# Fitting a nanobody to a helical patch on an archaeal radical SAM protein

A surface that mixes glutamates, asparagines and aromatic rings poses an awkward chemical problem. A binder has to cover the rings while replacing the hydrogen bonds that the polar groups lose when water leaves. That was the task at this mostly helical site on an archaeal radical SAM protein.

Target sequence: MGEGREPPLLVVSTLVVPHYVDEHEIFNIANYIAEINPETPYVLLAFAPQHLMHDVPTTSRRQMEKVYKAAQEAGLKNIYIGNPWLLR

Starting nanobody: QVQLVESGGGLVQAGGSLRLSCAVSGRTSSIYLMGWFRQAPGKEREFVATISWKRGLTLYADSVKGRFTISRDTAKNMVFLQMNSLKIEDTALYYCAVSTTPRSGGTNLPSTYDYWGQGTQVTVSS

Computed backbone of the complex, before any changes:
């Protein structure tokens, strides 16, 4: 086969900022990714507030579960949780 | 340009069922998401359900989960909302909406959708 090499892999990630990113946004993003390639790795990153976002809480375990399920329901096959030590 | 026409609304007793239909015409090859929204008098337009066009995957508002089912027929360019176990609070003007351009935003936000139908009235009586 003259085309034995696979194309470069893309990894997509979304920072799950409470109050700004919810299951509806993740479903939309994940659906878009899945229409291109449902095997695309998708990383859901837990957020913790830094110098710039004092009033926004850390991503909760419950919120991460909701967005993870939304990515699954949108048809993605490879979903990963980043910064899992931040989840409460 | 895409045009949407809803049908199937009417008067129904609480506990009853209705099926709404939405016919899509025009440039239908670009359909990305379809959704149903509703608006009760004096309230803002509220998300009900969305379906991804190519993959047929769905997301529902918590208030309708388990009672309503969104589905689509890509051959006929139609989307449906099967509404079971209707409650008085489901009374509203129901809108069909389509997104033809993938964009950032939540599927529950009206701004995610480009084109809208005129709405079909659903009235649930006790």
């Amino acid at each position: 086969m003259g085309e034995g090499r696979e194309p470069p892999l893309l990894v997509v990630s979304t920072l799950v900022v409470p109050h700004y990113v919810d299951e509806h946004e993740i479903f939309n993003i994940a659906n878009y990714i899945a229409e291109i390639n449902p095997e695309t790795p998708y990383v859901l990153l837990a957020f913790a507030p830094q110098h710039l976002m004092h009033d926004v809480p850390t991503t909760s375990r419950r919120q991460m579960e909701k967005v993870y399920k939304a990515a699954q329901e949108a048809g993605l096959k490879n979903i990963y949780i980043g910064n899992p030590w931040l989840l409460r | 340009q895409v045009q949407l026409v809803e049908s199937g609304g009417g008067l129904v007793q609480a506990g009853g069922s209705l099926r709404l239909s939405c016919a899509v015409s025009g440039r239908t090859s670009s359909i990305y998401l379809m959704g149903w929204f509703r608006q009760a008098p004096g309230k803002e337009r509220e998300f009900v359900a969305t379906i991804s066009w190519k993959r047929g995957l769905t997301l529902y508002a918590d208030s309708v989960k388990g009672r309503f089912t969104i589905s689509r027929d890509t051959a006929k360019n139609m989307v449906f909302l099967q509404m079971n176990s209707l409650k008085i609070e489901d009374t509203a003007l129901y809108y069909c909406a389509v997104s033809t351009t993938p964009r950032s935003g939540g599927t529950n936000l009206p701004s995610t959708y480009d084109y809208w139908g005129q709405g079909t009235q659903v009235t649930v009586s006790s």

Residues are numbered sequentially along each chain, without an antibody numbering scheme. All structures and binding effects here were predicted by computer, and none was measured at the bench. Each round tested one swap against the baseline, the best design up to that point.

## CDR3 beside the target's His24

Round 1 changed the binder's Asn108, which rested against the target's His24, to Lys. The result was a predicted loss. No reliable pose emerged, so any reason is tentative, but a long, charged side chain may fit poorly here.

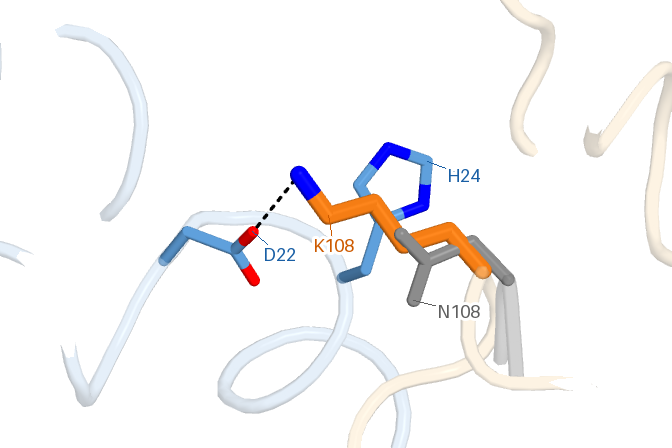
Asn108 to Lys near target Asp22 and His24, with the old side chain in gray, the new one in orange and target residues in blue. Each close-up shows one of several predicted models, with close polar atoms joined by dashes; the discussion ignores those that don't recur across predictions.

The binder's Gly106 only grazed the target's His24 and Glu25. Round 2, Gly106 to Leu, was predicted to weaken binding sharply. The model could not place the nanobody with confidence, perhaps because a branched side chain crowded the loop.

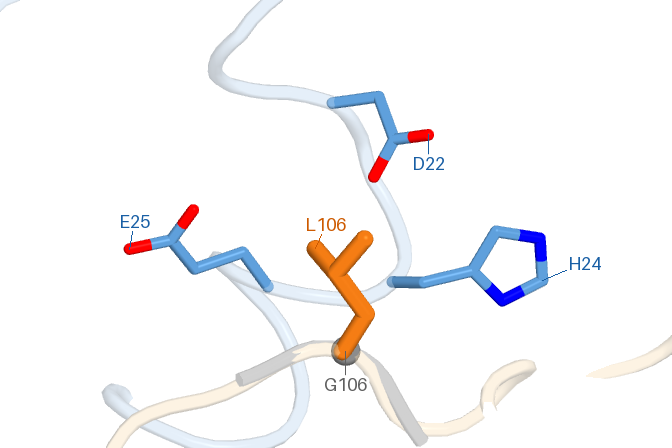
Gly106 to Leu beside target Asp22, His24 and Glu25.

## CDR2 beside the target's Glu73

In round 3, the binder's Leu57, which lay against the target's Glu73 and Ala74, became Asp. This brought a large predicted loss and left the pose uncertain. A carboxylate so near Glu73 would plausibly be repelled.

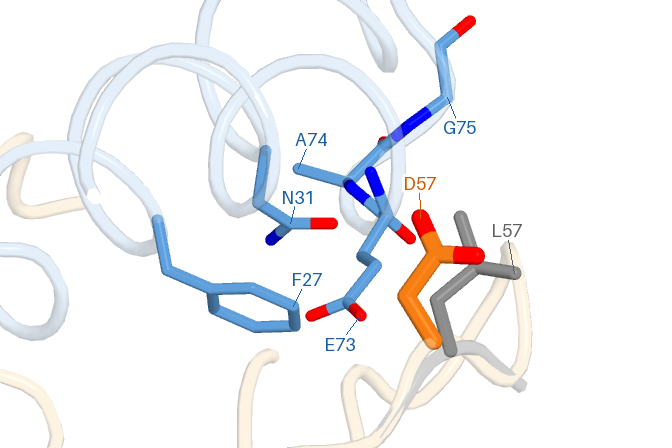
Leu57 to Asp, laid onto the earlier pose, with target Phe27, Glu73 and Ala74 among the residues drawn.

## The CDR3 glycines

The backbone of the binder's Gly105 hydrogen-bonded to the target's Asn28. Gly105 to Leu, in round 4, underperformed in silico. There was no dependable pose to inspect, though that bond may need a backbone shape that glycine adopts more easily.

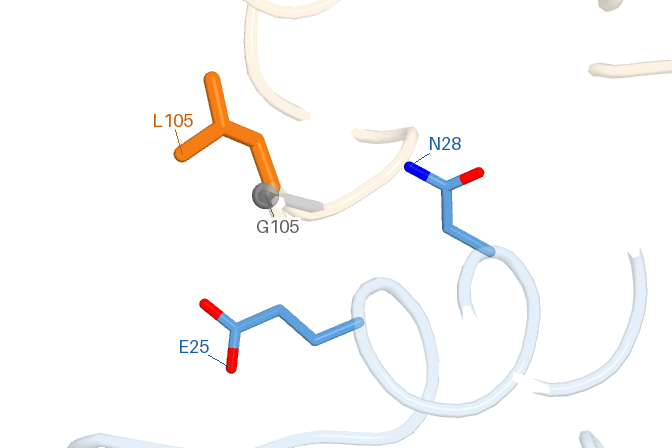
Gly105 to Leu near target Glu25 and Asn28.

Round 5 tried Gly106 to Tyr, at the binder's light contact with target His24 and Glu25. It was predicted to weaken binding, though less severely than leucine. The placement was again unreliable. Bulk may have hurt both variants, but size alone cannot explain why the larger residue cost less.

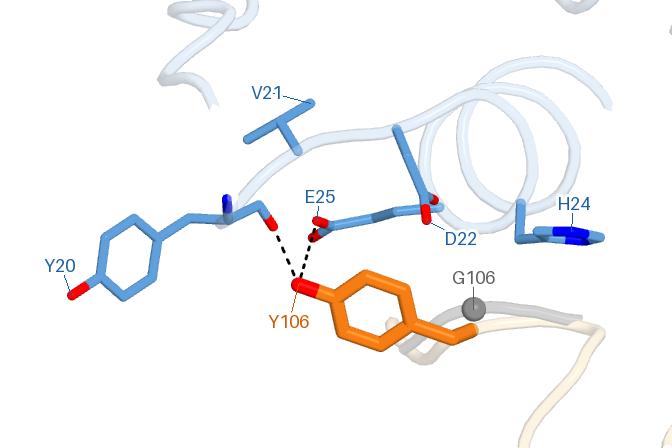
Gly106 to Tyr alongside the target stretch from Tyr20 to Glu25.

## CDR2 at the helix ends

The binder's Arg55 leaned on the target's Ala34 and Glu35 and hydrogen-bonded to the backbone of Gly75. Round 6, Arg55 to Tyr, came out about level in silico and was not kept. The nanobody took a different pose, with the tyrosine against target Lys69 and Glu73, so the tie did not show that tyrosine could do arginine's job.

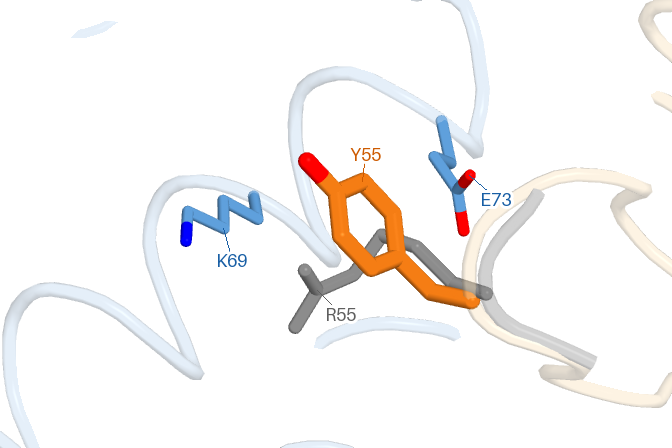
Arg55 to Tyr near target Lys69 and Glu73, with the old binder laid onto the new pose.

## CDR3 along the His24 to Tyr32 helix

Round 7 lengthened the binder's Asn108, the neighbor of target His24, to Gln. Binding was predicted to weaken, and no trustworthy pose was found. Glutamine keeps the amide, which suggests that length mattered as well as chemistry.

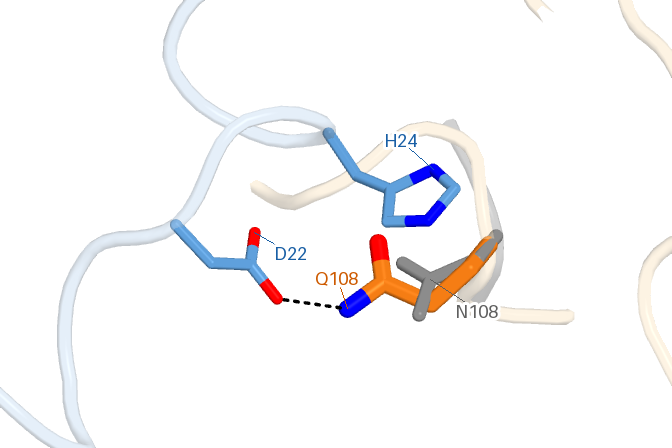
Asn108 to Gln near target Asp22 and His24.

In round 8, Asn108 to Gly removed the side chain that touched the target's His24. This was a predicted loss. The glycine backbone hydrogen-bonded to His24, but apparently that did not replace the packing. With longer and shorter residues both falling behind, asparagine seemed well sized for the spot.

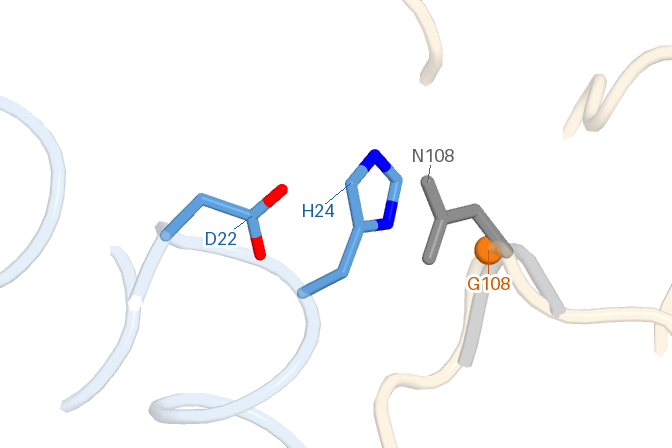
Asn108 to Gly near target Asp22 and His24.

The binder's Pro102 sat against the target's Tyr32. Pro102 to Leu, in round 9, underperformed in silico. The pose was too uncertain to read, but leucine may have given up proline's rigidity without a good enough fit in return.

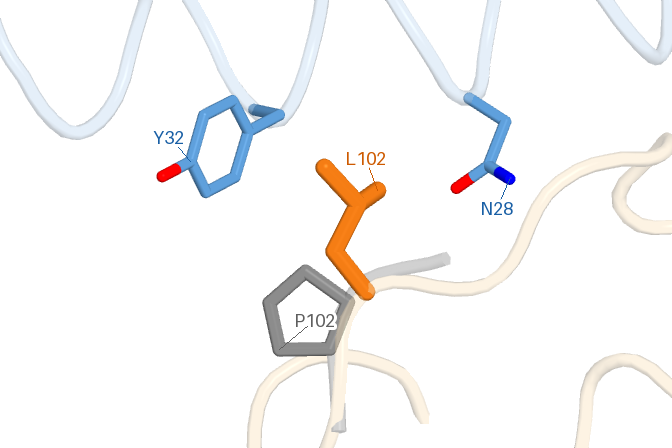
Pro102 to Leu beside target Asn28 and Tyr32.

Round 10 took the binder's Arg103, whose backbone hydrogen-bonded to the target's Asn28, to Tyr. Predicted binding was essentially unchanged, and the baseline stood. The ring settled against target Ile29 and Tyr32 while the backbone bond disappeared, possibly an even trade.

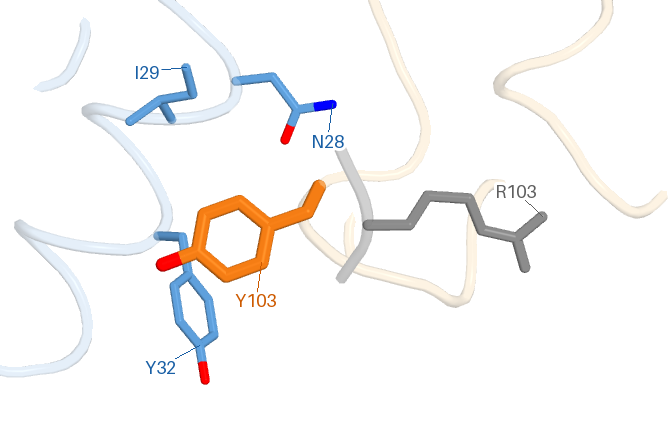
Arg103 to Tyr with target Asn28, Ile29 and Tyr32.

## The CDR2 arginine

Round 11 swapped the binder's Arg55, which spanned target Ala34, Glu35 and Gly75, to Val. The predicted loss was large, and the model found no convincing placement. Valine is short and has no side-chain hydrogen bond donor. Since tyrosine had not held the original pose either, that pose probably relied on arginine's reach and polar tip.

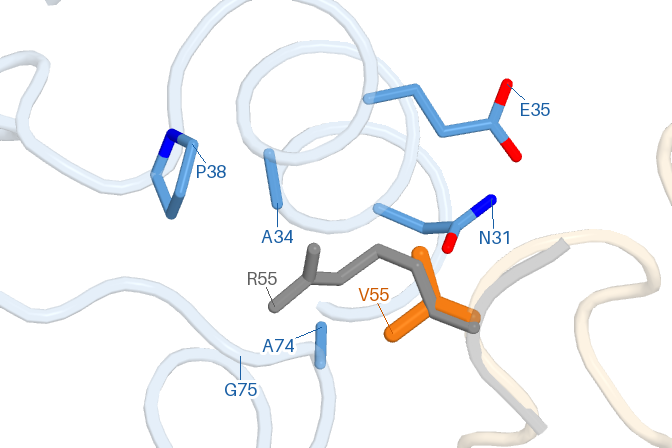
Arg55 to Val, laid onto the earlier pose, with target Ala34, Glu35 and Gly75 among the residues drawn.

## The first half of CDR3

In round 12, the binder's Pro102, in contact with the target's Tyr32, became Phe. This outperformed in silico and became the baseline. The phenylalanine packed against target Asn28, Ile29 and Tyr32, while binder Leu57 lost touch with target Glu73. Given leucine's result, the benefit likely came from a broad, flat ring covering the helix, beyond hydrophobicity alone.

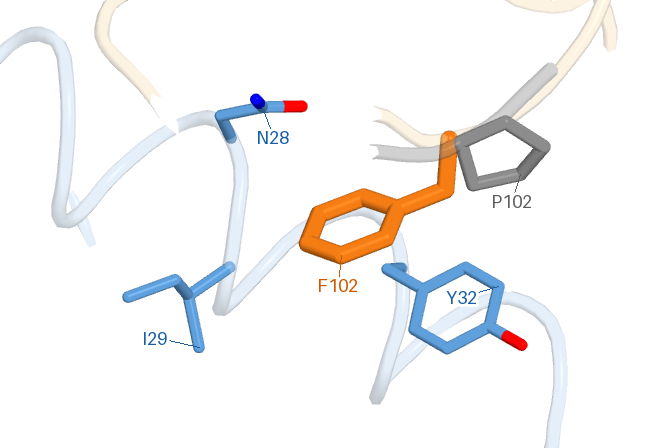
Pro102 to Phe against target Asn28, Ile29 and Tyr32.

The binder's Ser99 had no consistent contact with the target. Round 13, Ser99 to Asp on the Phe102 baseline, was predicted to weaken binding greatly. Aspartate made no consistent contact either, and binder Leu57 returned to target Glu73. These contacts do not explain the loss, although a new charge might have disturbed CDR3's shape.

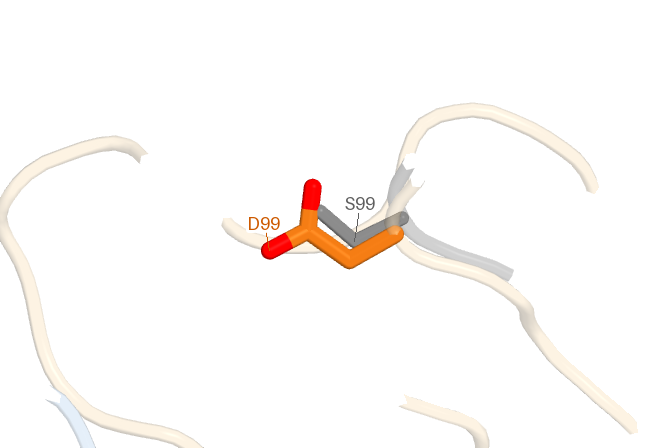
Ser99 to Asp, with no target residue close enough to be drawn.

## CDR2 between the target's Phe27 and Glu73

In this baseline, the binder's Leu57 touched the target's Phe27 and Ala74. Round 14, Leu57 to Gly, delivered a large predicted gain and was carried forward with Phe102.

Glycine itself only skimmed target Phe27 and Glu73, but its neighbors did more. Binder Arg55 gained a hydrogen bond to the backbone of target Ala34 and a contact with Pro38, and the backbone of binder Thr58 bonded to target Glu73. Removing leucine probably let CDR2 settle closer.

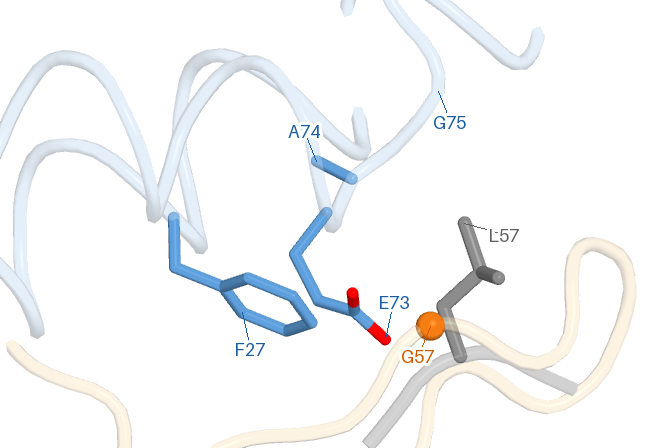
Leu57 to Gly among target Phe27, Glu73, Ala74 and Gly75.

Round 15 changed the binder's new Gly57, in faint contact with target Phe27 and Glu73, to Glu. It underperformed heavily in silico. The pose shifted, and the glutamate formed a salt bridge with target Lys69 but lay close to the negative Glu73. As with aspartate, repulsion is a likely cause, here compounded by refilling the space glycine had freed.

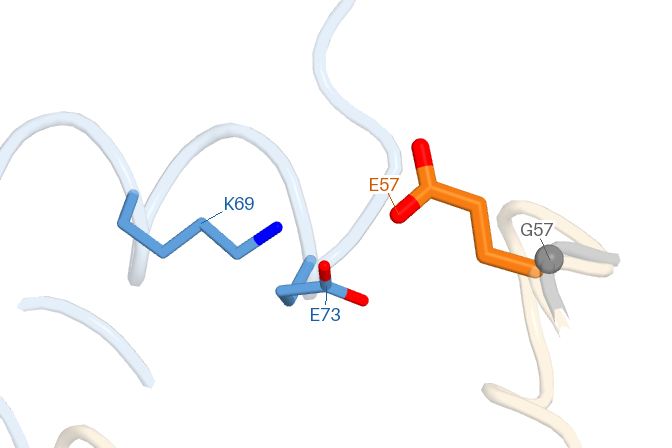
Gly57 to Glu near target Lys69 and Glu73, with the old binder laid onto the new pose.

## CDR3 over the target's His24 and Glu25

The binder's Gly106 still just brushed target His24 and Glu25 when round 16 changed it to Pro. There was no clear predicted gain or loss, so glycine stayed. Proline pressed against both residues, but binder Thr107 lost contact with target Phe27, which may have offset the added packing.

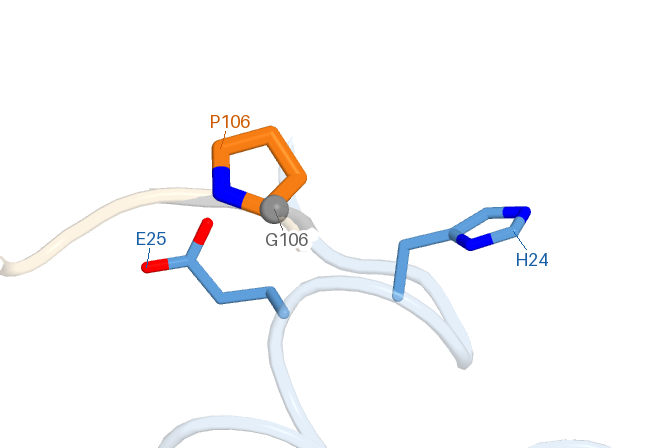
Gly106 to Pro beside target His24 and Glu25.

Round 17 tried Gly106 to Ala at the same loose contact with target His24 and Glu25. It performed about as well as the baseline in silico and was not adopted. Alanine packed on both residues, while binder Thr107 gained a hydrogen bond to the His24 backbone and lost its Phe27 contact. The position seemed to tolerate compact residues without rewarding them.

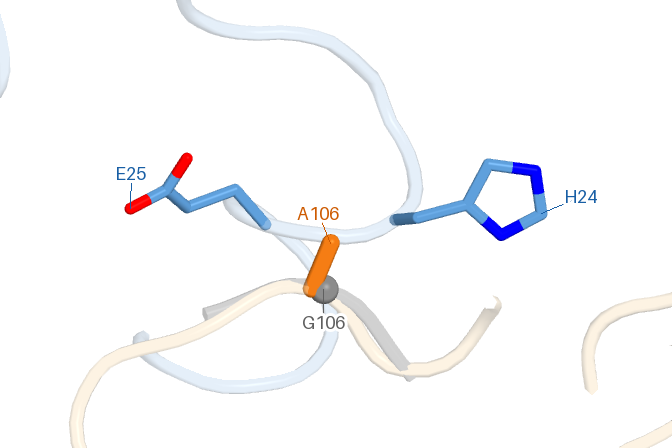
Gly106 to Ala beside target His24 and Glu25.

## What this target wants from a binder

The best design came from round 14 and carried two swaps, Pro102 to Phe and Leu57 to Gly. It far outperformed the starting nanobody in silico, with a confidently modelled interface.

Final nanobody: QVQLVESGGGLVQAGGSLRLSCAVSGRTSSIYLMGWFRQAPGKEREFVATISWKRGGTLYADSVKGRFTISRDTAKNMVFLQMNSLKIEDTALYYCAVSTTFRSGGTNLPSTYDYWGQGTQVTVSS

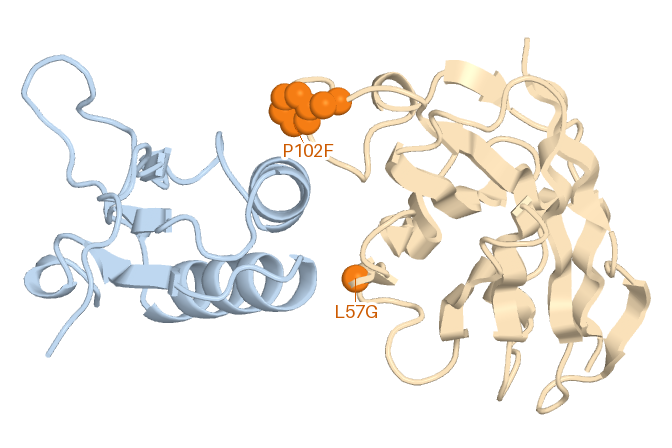
The final complex, with the target in pale blue, the binder in pale orange and the side chains that differ from the start as orange spheres.

In CDR3, the predictions favor an aromatic ring at 102 to cover the target's Asn28, Ile29 and Tyr32. They also favor glycine at 105, a compact residue at 106 and asparagine at 108. This loop hydrogen-bonded to target Asn28 through the backbones of 103 and 105, and to His24 through Thr107.

In CDR2, they favor glycine at 57, which appeared to make room for Thr58 to bond to target Glu73. Arginine suited position 55 in this pose, reaching the backbones of target Ala34 and Ala74.

Other binder positions supported the modelled interface but were never varied. The binder's Tyr32 and Ser52 hydrogen-bonded to target Asn31, and Lys54 lay against target Glu35. Binder Phe47, Thr50 and Leu59 together covered target His24 and Phe27.

The predictions argue against acids at binder positions 57 and 99, valine at 55, leucine at 102 or 105, bulk at 106, and lengthening or removing the side chain at 108. Overall, they favor a flat ring over the helix and loops compact enough to bring their backbones within hydrogen-bonding range.